The target is a transport-associated OB type 2 domain-containing protein from Vibrio.

Target sequence: MPSFPKTSHSWTVISPRLGLKVIDKSLLEAKQTGVPHDIWNDLFPNLTLETGEKITWSALSINNEEKSIVIEVTKSGRARVNHLPISSNLNIGDTIAFYFGDGLIKIFEWQ

Starting nanobody, numbered sequentially along the chain: QLQLVESGGGLVQAGGSLRLSCTASGSTVPMGWFRQGPGKEREFVAVITVQNGQEYYVDSVKGRFTISRDNAKNTLYLQMNSLKSEDTAVYYCAANTPANDVKIYWGKGTRVTVSS

Modelled complex:
Amino acid sequence: MPSFPKTSHSWTVISPRLGLKVIDKSLLEAKQTGVPHDIWNDLFPNLTLETGEKITWSALSINNEEKSIVIEVTKSGRARVNHLPISSNLNIGDTIAFYFGDGLIKIFEWQ
Amino acid sequence: QLQLVESGGGLVQAGGSLRLSCTASGSTVPMGWFRQGPGKEREFVAVITVQNGQEYYVDSVKGRFTISRDNAKNTLYLQMNSLKSEDTAVYYCAANTPANDVKIYWGKGTRVTVSS
């Protein structure tokens, strides 16, 4: 049996680097999402950030528009991704997919 | 009542080609291929979105693999060209259910062995 799927908060990890996220207000309006610690290594197998550290990656939107994004672990130890190219026409409660390539996150519809 | 039937796996020499098929029944819509190599976790290979037919691939297969779907037959395909030994794996079809049920259903898999 596979070790996936693995559910943590609004995330469901269905394979290494591939997570389904239920859209919430923070993702839609603030263009950011927390990444629970128990799934961090599943989504970011090659990335280690210290507390307070930030790194710049890219993300491709559903429409293949590229934007610089920030991955961080805050001073309080919370992991999150900021400046995501999330369209305002998505709905809270819908599910969207994220593929976490090294240095590039691809966002696409999940039905 | 989910029924996902994968086929098309087999033994092939490096550089060869195979075409995988996955037929889904009921209300499920097949949309992605995943694979599990020896001693590895199941990993993403390709997905084709339901709404717009957009295709996404893991980098290691871009330019070699092509995903497609025949909606009339509710069948998902993966054309695999220029196969390499590292493509050896059990390939799984993944399907989603209608919007009220955020579940991922897996087929039983079809084995692909690339020899050289």

All structures and outcomes here are computed predictions, and none has been checked by experiment.

## Variant 1

Together, the binder mutations Thr49→Asn and Tyr56→Met are predicted to improve binding greatly. Thr49 only grazes the target's Phe108 and Glu109, whereas Asn49 rests on Phe108 and hydrogen-bonds to the Glu109 backbone. Met56 keeps the tyrosine's contacts with target Lys106 and Phe108 and adds Tyr99, which binder Val58 now meets too. A flexible thioether may fit between these aromatics better than a rigid ring, though the two mutations' contributions cannot be separated. Both carry forward as the baseline.

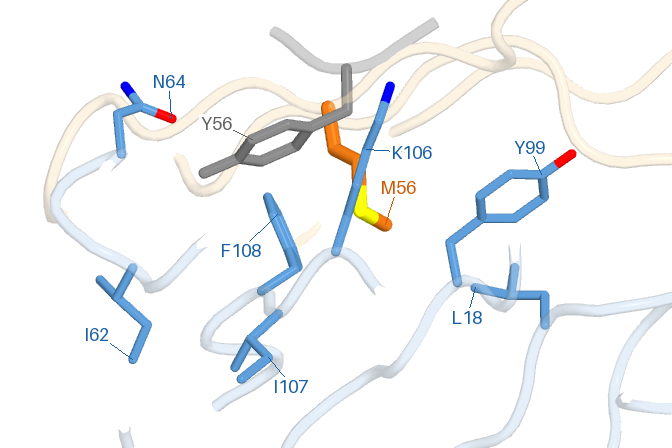
Tyr56→Met, with the old side chain gray, the new one orange, and target residues including Tyr99, Lys106 and Phe108 blue. Only one of the repeated predictions is pictured each time, with dashes for its possible hydrogen bonds; the text follows the consensus of the predictions, so the two can differ.

## Variant 2

Asn49→Met with Gln54→Asn gives a much poorer predicted binder. Met49 still lies against target Phe108, but has no side-chain donor for the Glu109 backbone. Position 54 stays peripheral, brushing target Ile62 and Asn64 instead of Ile62 and Phe108. Binder Met56 and Val58 also lose their packing against target Tyr99, so the cost may extend beyond the missing hydrogen bond. The baseline stands.

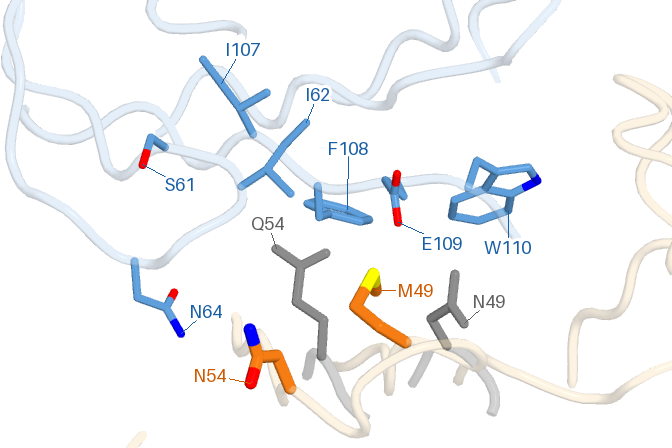
Asn49→Met and Gln54→Asn near target Ile62, Asn64, Phe108 and Glu109.

## Variant 3

Ile48→Phe and Gln54→Arg are predicted to weaken binding sharply, and neither is kept. Arg54 engages the target more than glutamine does, packing against Ile62 and hydrogen-bonding to its backbone and to Asn63. Phe48, however, lacks isoleucine's light touch on target Phe108. Binder Asn49 also loses its packing on Phe108, Met56 on target Tyr99, and Tyr57 its backbone hydrogen bond to target Lys106. The new contacts apparently cannot repay those losses along the strands.

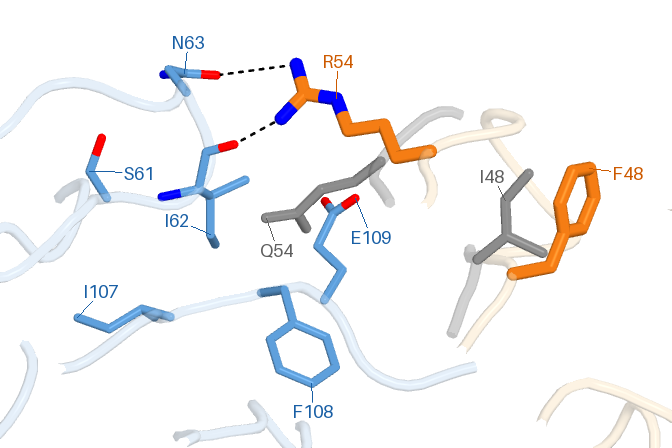
Ile48→Phe and Gln54→Arg with target Ile62, Asn63 and Phe108.

## Variant 4

With Asn52→Asp and Met56→Asp, predicted binding is severely impaired. In the baseline, which stays, Asn52 skims target Glu109 and Met56 sits among target Tyr99, Lys106 and Phe108. The variant cannot be placed reliably on the target, so its contacts are unknown. Burying a carboxylate between aromatic rings would plausibly be costly, as would bringing another near Glu109.

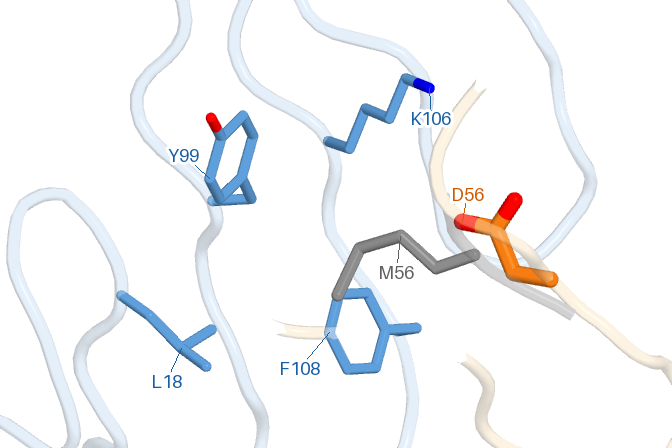
Met56→Asp with target Leu18, Tyr99, Lys106 and Phe108.

## Variant 5

Pairing Asn49→Met with Asn100→Asp makes a far poorer predicted binder, and the pair is dropped. No dependable bound arrangement emerges. Methionine removes the amide that bonds to the target's Glu109 backbone, while binder Asn100 has no persistent contact to lose. That points toward position 49, although the added negative charge could also matter.

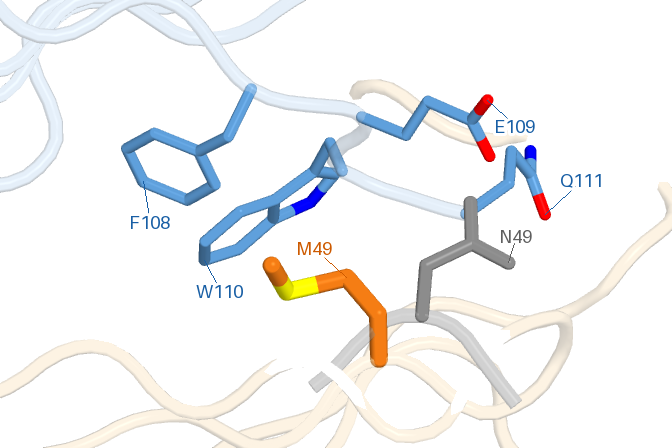
Asn49→Met beside target Phe108, Glu109, Trp110 and Gln111.

## Variant 6

Met56→Tyr and Asn96→Ser are predicted to impair binding, leaving the baseline as it is. The restored tyrosine packs only against target Phe108, giving up Tyr99 and Lys106, and binder Asn49 no longer rests on Phe108. Asn96 lightly touches target Trp110 and Gln111, while Ser96 brushes just Gln111. This is consistent with methionine fitting position 56 better, without isolating that effect.

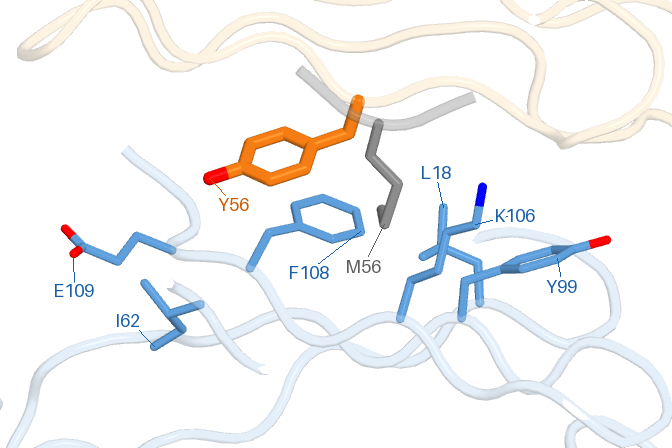
Met56→Tyr among target Tyr99, Lys106 and Phe108.

## Variant 7

The combination of Gln54→Leu and Asn96→Ser is a poorer predicted binder and is set aside. Leucine loses glutamine's glancing contacts with target Ile62 and Phe108, and Ser96 again only grazes target Gln111. Binder Asn49 and Met56 lose their packing against target Phe108 and Tyr99, respectively. The added hydrophobic surface at position 54 seems to find no steady partner.

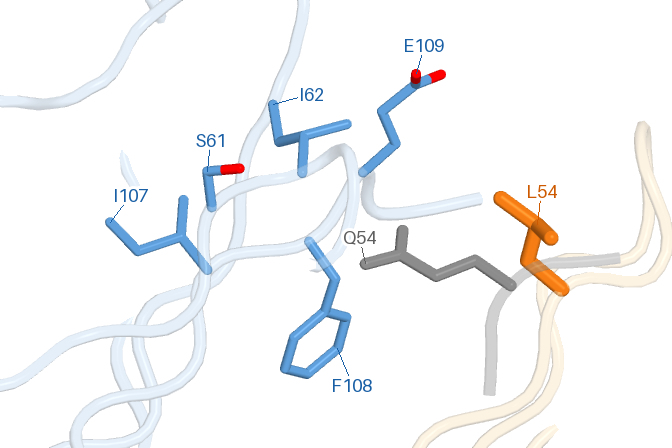
Gln54→Leu near target Ile62, Ile107 and Phe108.

## Variant 8

Gln54→Leu, now with Ile104→Val, is predicted to weaken binding greatly. Leu54 merely skirts target Ile62 and Asn64. Ile104 packs against target Trp110, but valine, a carbon smaller, scarcely reaches that ring or target Ile14, suggesting that the extra bulk is useful. Binder Val102 gains contact with target Thr95, while binder Asn49 and Val58 lose their packing on Phe108 and Tyr99. Neither mutation is retained.

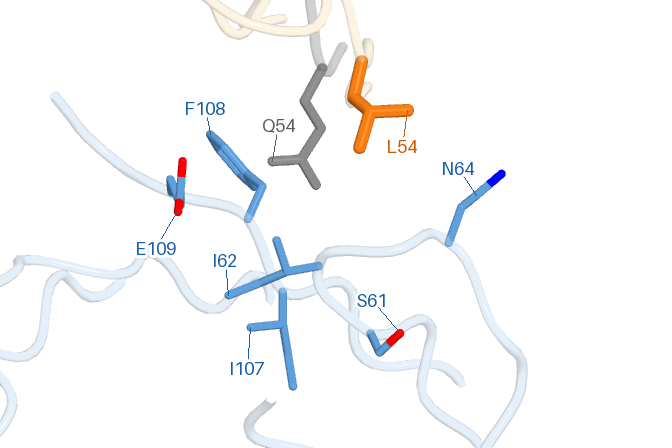
Gln54→Leu with target Ile62, Asn64 and Phe108.

## Variant 9

Asn49→Met plus Asn96→Ser yields a much poorer predicted binder, so the baseline holds. Locally there are gains: Met49 lies against target Phe108 and Trp110, Ser96 packs against and hydrogen-bonds to Trp110, and binder Val50 pairs backbone to backbone with target Gln111. Against these, the bond to the target's Glu109 backbone disappears, along with binder Glu41's bond to target Ser3 and Val58's packing on target Tyr99. The lost interactions may simply be worth more.

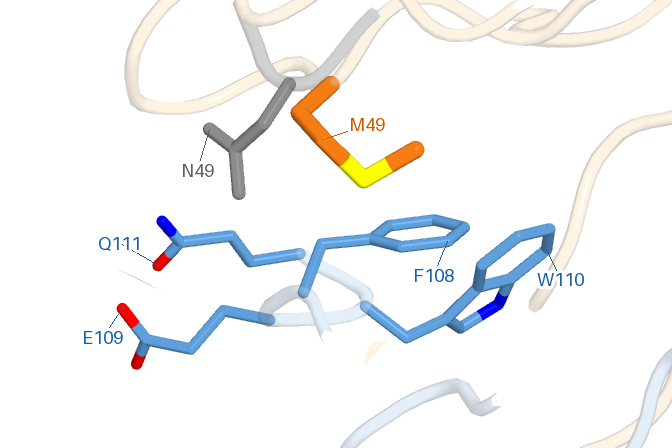
Asn49→Met alongside target Phe108, Glu109, Trp110 and Gln111.

## Variant 10

Asn49→Leu and Gln54→Asn are predicted to impair binding heavily, and the pair goes no further. Leucine resembles asparagine in shape and keeps the contact with target Phe108, but cannot donate a side-chain hydrogen bond to the Glu109 backbone. Asn54 has no lasting contact, and binder Met56 loses target Tyr99. As with methionine, hydrophobic packing alone appears insufficient at position 49.

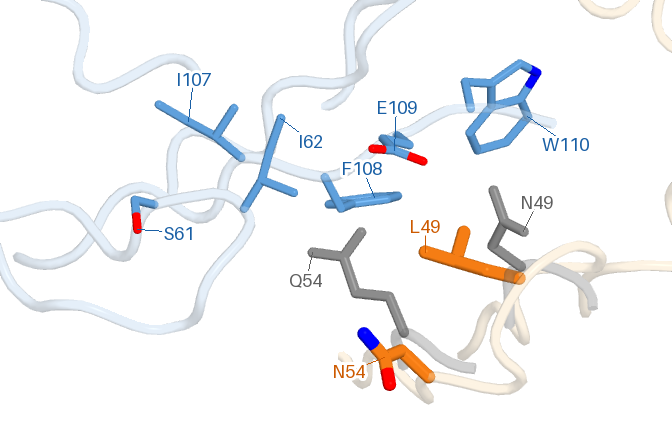
Asn49→Leu and Gln54→Asn near target Ile62, Phe108 and Glu109.

## Variant 11

Introducing Asn96→Trp and Asn100→His produces a far poorer predicted binder. Trp96 packs against target Trp110, which asparagine only brushes, and position 100 still has no stable partner. Elsewhere, binder Glu41 loses its hydrogen bond to target Ser3. These contacts do not readily explain so large a drop. The baseline is unchanged.

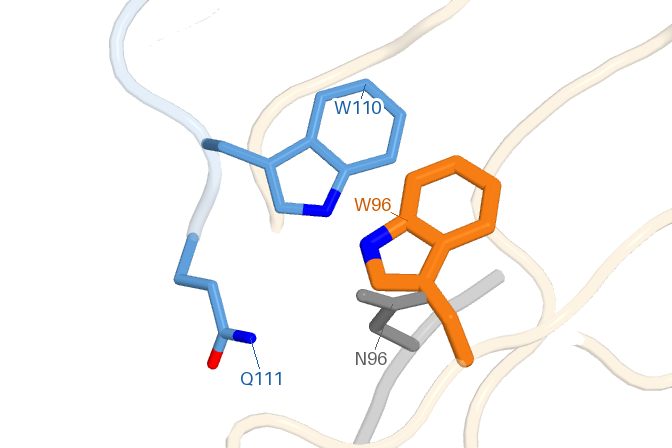
Asn96→Trp beside target Trp110 and Gln111.

## Variant 12

Predicted binding weakens greatly with Pro30→Ala and Val47→Thr, and both are discarded. The complex has no reliable modelled geometry. In the baseline, Val47 sits against target Phe108 and Trp110, so threonine would put a hydroxyl in place of a methyl at an aromatic surface. Pro30 has no steady contact there, but its ring may help shape the binder's loop. Either change could be responsible.

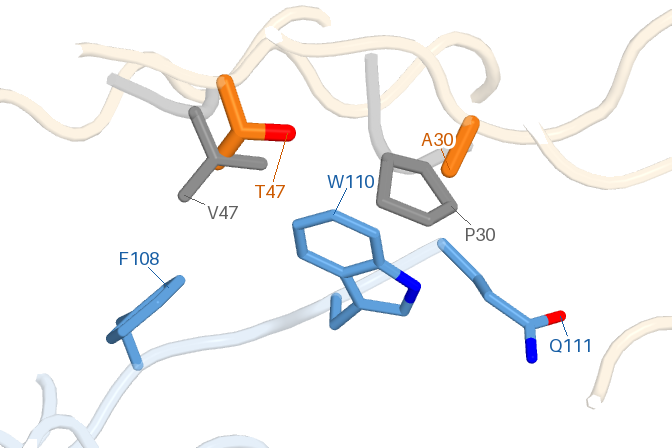
Pro30→Ala and Val47→Thr with target Phe108, Trp110 and Gln111.

## Variant 13

Gln54→Met and Glu55→Met are predicted to impair binding substantially. Both original residues lightly touch target Phe108; afterward, Met54 only grazes target Ile62 and Met55 finds no consistent partner. Binder Asn49 and Met56 also lose packing against target Phe108 and Tyr99. Replacing these polar residues may unsettle their neighbours while burying little in return. The baseline remains.

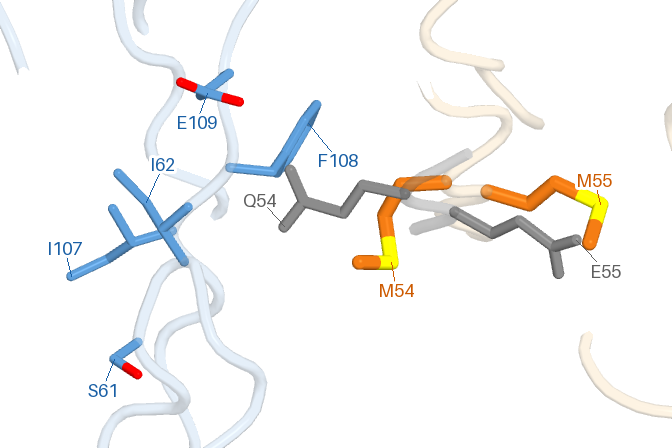
Gln54→Met and Glu55→Met near target Ile62, Ile107 and Phe108.

## Variant 14

With Asn52→Tyr and Met56→Val, the design is a much poorer predicted binder and is not adopted. Tyr52 makes fuller contact with target Glu109 than asparagine does. Val56 retains target Lys106 and Phe108 but misses Tyr99, while binder Asn49 and Val58 lose their packing on Phe108 and Tyr99. A short, branched side chain probably cannot span the patch that methionine covers.

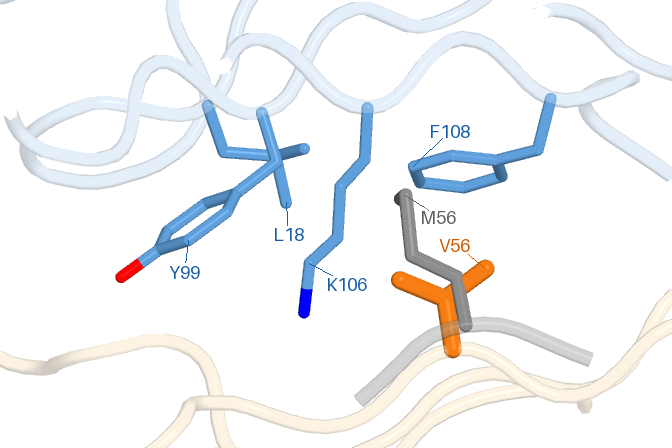
Met56→Val with target Leu18, Tyr99, Lys106 and Phe108.

## Variant 15

Gln54→Lys together with Asn100→Met is predicted to weaken binding markedly, and neither carries forward. Lys54 only skims target Ile62, Asn63 and Phe108, and Met100, like asparagine, has no steady contact. The effect may be indirect: binder Val102 gains target Thr12, but binder Glu41, Tyr57 and Val58 lose their respective interactions with target Phe4, Lys106 and Tyr99.

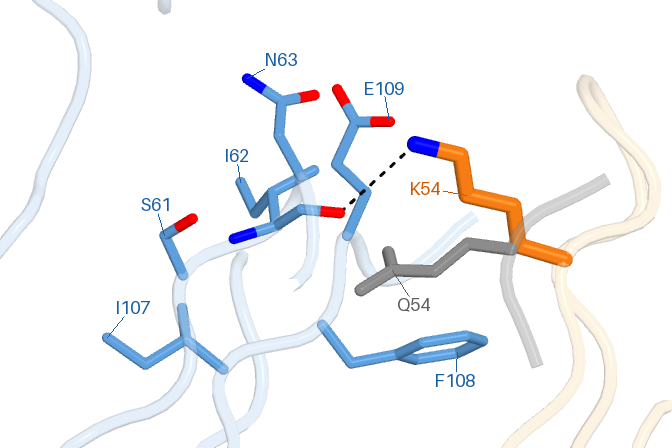
Gln54→Lys near target Ile62, Asn63 and Phe108.

## Variant 16

Asn96→Ser and Asp101→Leu are predicted to strengthen binding, and both enter the baseline. Ser96 hydrogen-bonds to target Trp110, replacing asparagine's faint contacts. Where Asp101 hardly reaches target Thr95 and Trp110, Leu101 packs against Thr95 and bonds to Trp110 through its backbone. Binder Asn49 also gains a hydrogen bond to the target's Gln111 backbone. Removing the charge may let this binder loop settle closer. Ser96 also appears in three poorer variants, so any benefit from it seems to depend on the accompanying mutation or be outweighed by it.

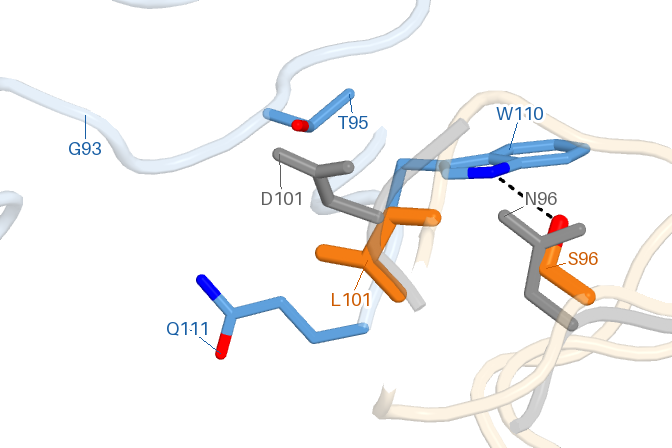
Asn96→Ser and Asp101→Leu with target Thr95, Trp110 and Gln111.

## Variant 17

Gln54→Asn with Leu101→Ala gives a better predicted binder than the updated baseline, and both are kept. Ala101 preserves the packing on target Thr95 and the backbone bond to Trp110, and adds contact with Gln111. Binder Thr97 gains a backbone hydrogen bond to Gln111, and binder Val102 meets target Thr12.

There are losses too. In the variant 16 baseline, Gln54 packs against target Ile62 and Phe108 and bonds to the Ile107 and Glu109 backbones, whereas Asn54 only brushes Ile62 and Phe108. Binder Val47 loses Trp110, and Asn49 its bond to Gln111. A closer fit around the small alanine may outweigh all this, but neither mutation is tested alone.

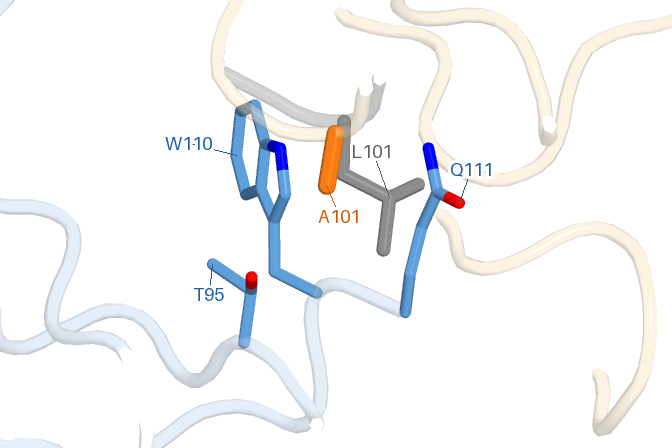
Leu101→Ala beside target Thr95, Trp110 and Gln111.

## The best design and what the target favors

Variant 17 is the best overall and a far better predicted binder than the start. It carries Thr49→Asn, Gln54→Asn, Tyr56→Met, Asn96→Ser and Asp101→Ala.

Final sequence: QLQLVESGGGLVQAGGSLRLSCTASGSTVPMGWFRQGPGKEREFVAVINVQNGNEMYVDSVKGRFTISRDNAKNTLYLQMNSLKSEDTAVYYCAASTPANAVKIYWGKGTRVTVSS

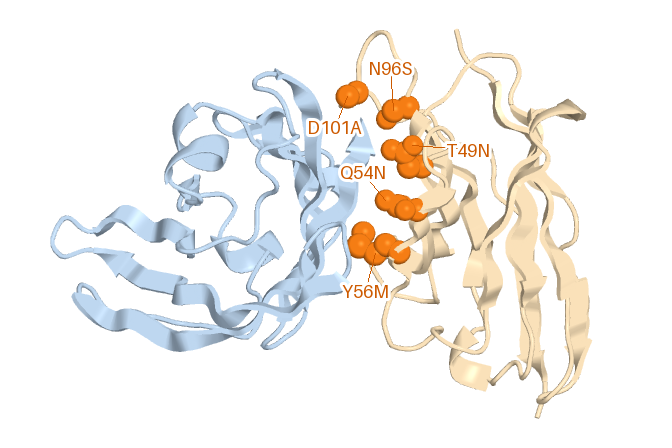
The whole final complex, with the target pale blue, the binder pale orange, and side chains that differ from the start as orange spheres.

The predictions favor a binder that covers the target's strand aromatics, Tyr99, Phe108 and Trp110, and hydrogen-bonds alongside them. At binder position 49 they favor asparagine, which both rests on Phe108 and bonds to the Glu109 backbone. At 56 they favor methionine, long and flexible enough to reach Tyr99, Lys106 and Phe108. Nonpolar binder residues Val47, Val58 and Ile104 add cover for Phe108, Tyr99 and Trp110, respectively. Near target Thr95, Trp110 and Gln111, the preferred combination is a small hydrogen-bonding serine at 96 and an uncharged residue at 101, alanine in the best design.

Other modelled contacts involve positions that are never varied. Binder Phe34 and Phe44 cover the patch around target Leu18, binder Glu41 bonds to target Ser3, and target Lys106 is held by the binder's Tyr57 backbone and a salt bridge from Asp59.

Because the mutations come in pairs, what to avoid is inferred. The predictions disfavor variants with hydrophobic replacements at 49; aspartate, valine or tyrosine at 56; a polar residue at 47; a bulky ring at 96; or a shorter side chain at 104. Hydrophobic or positively charged residues at 54 likewise appear only in poorer variants. Above all, the predictions favor keeping the Asn49 and Met56 interactions intact, since no variant that disrupts them comes out ahead, whatever it gains elsewhere.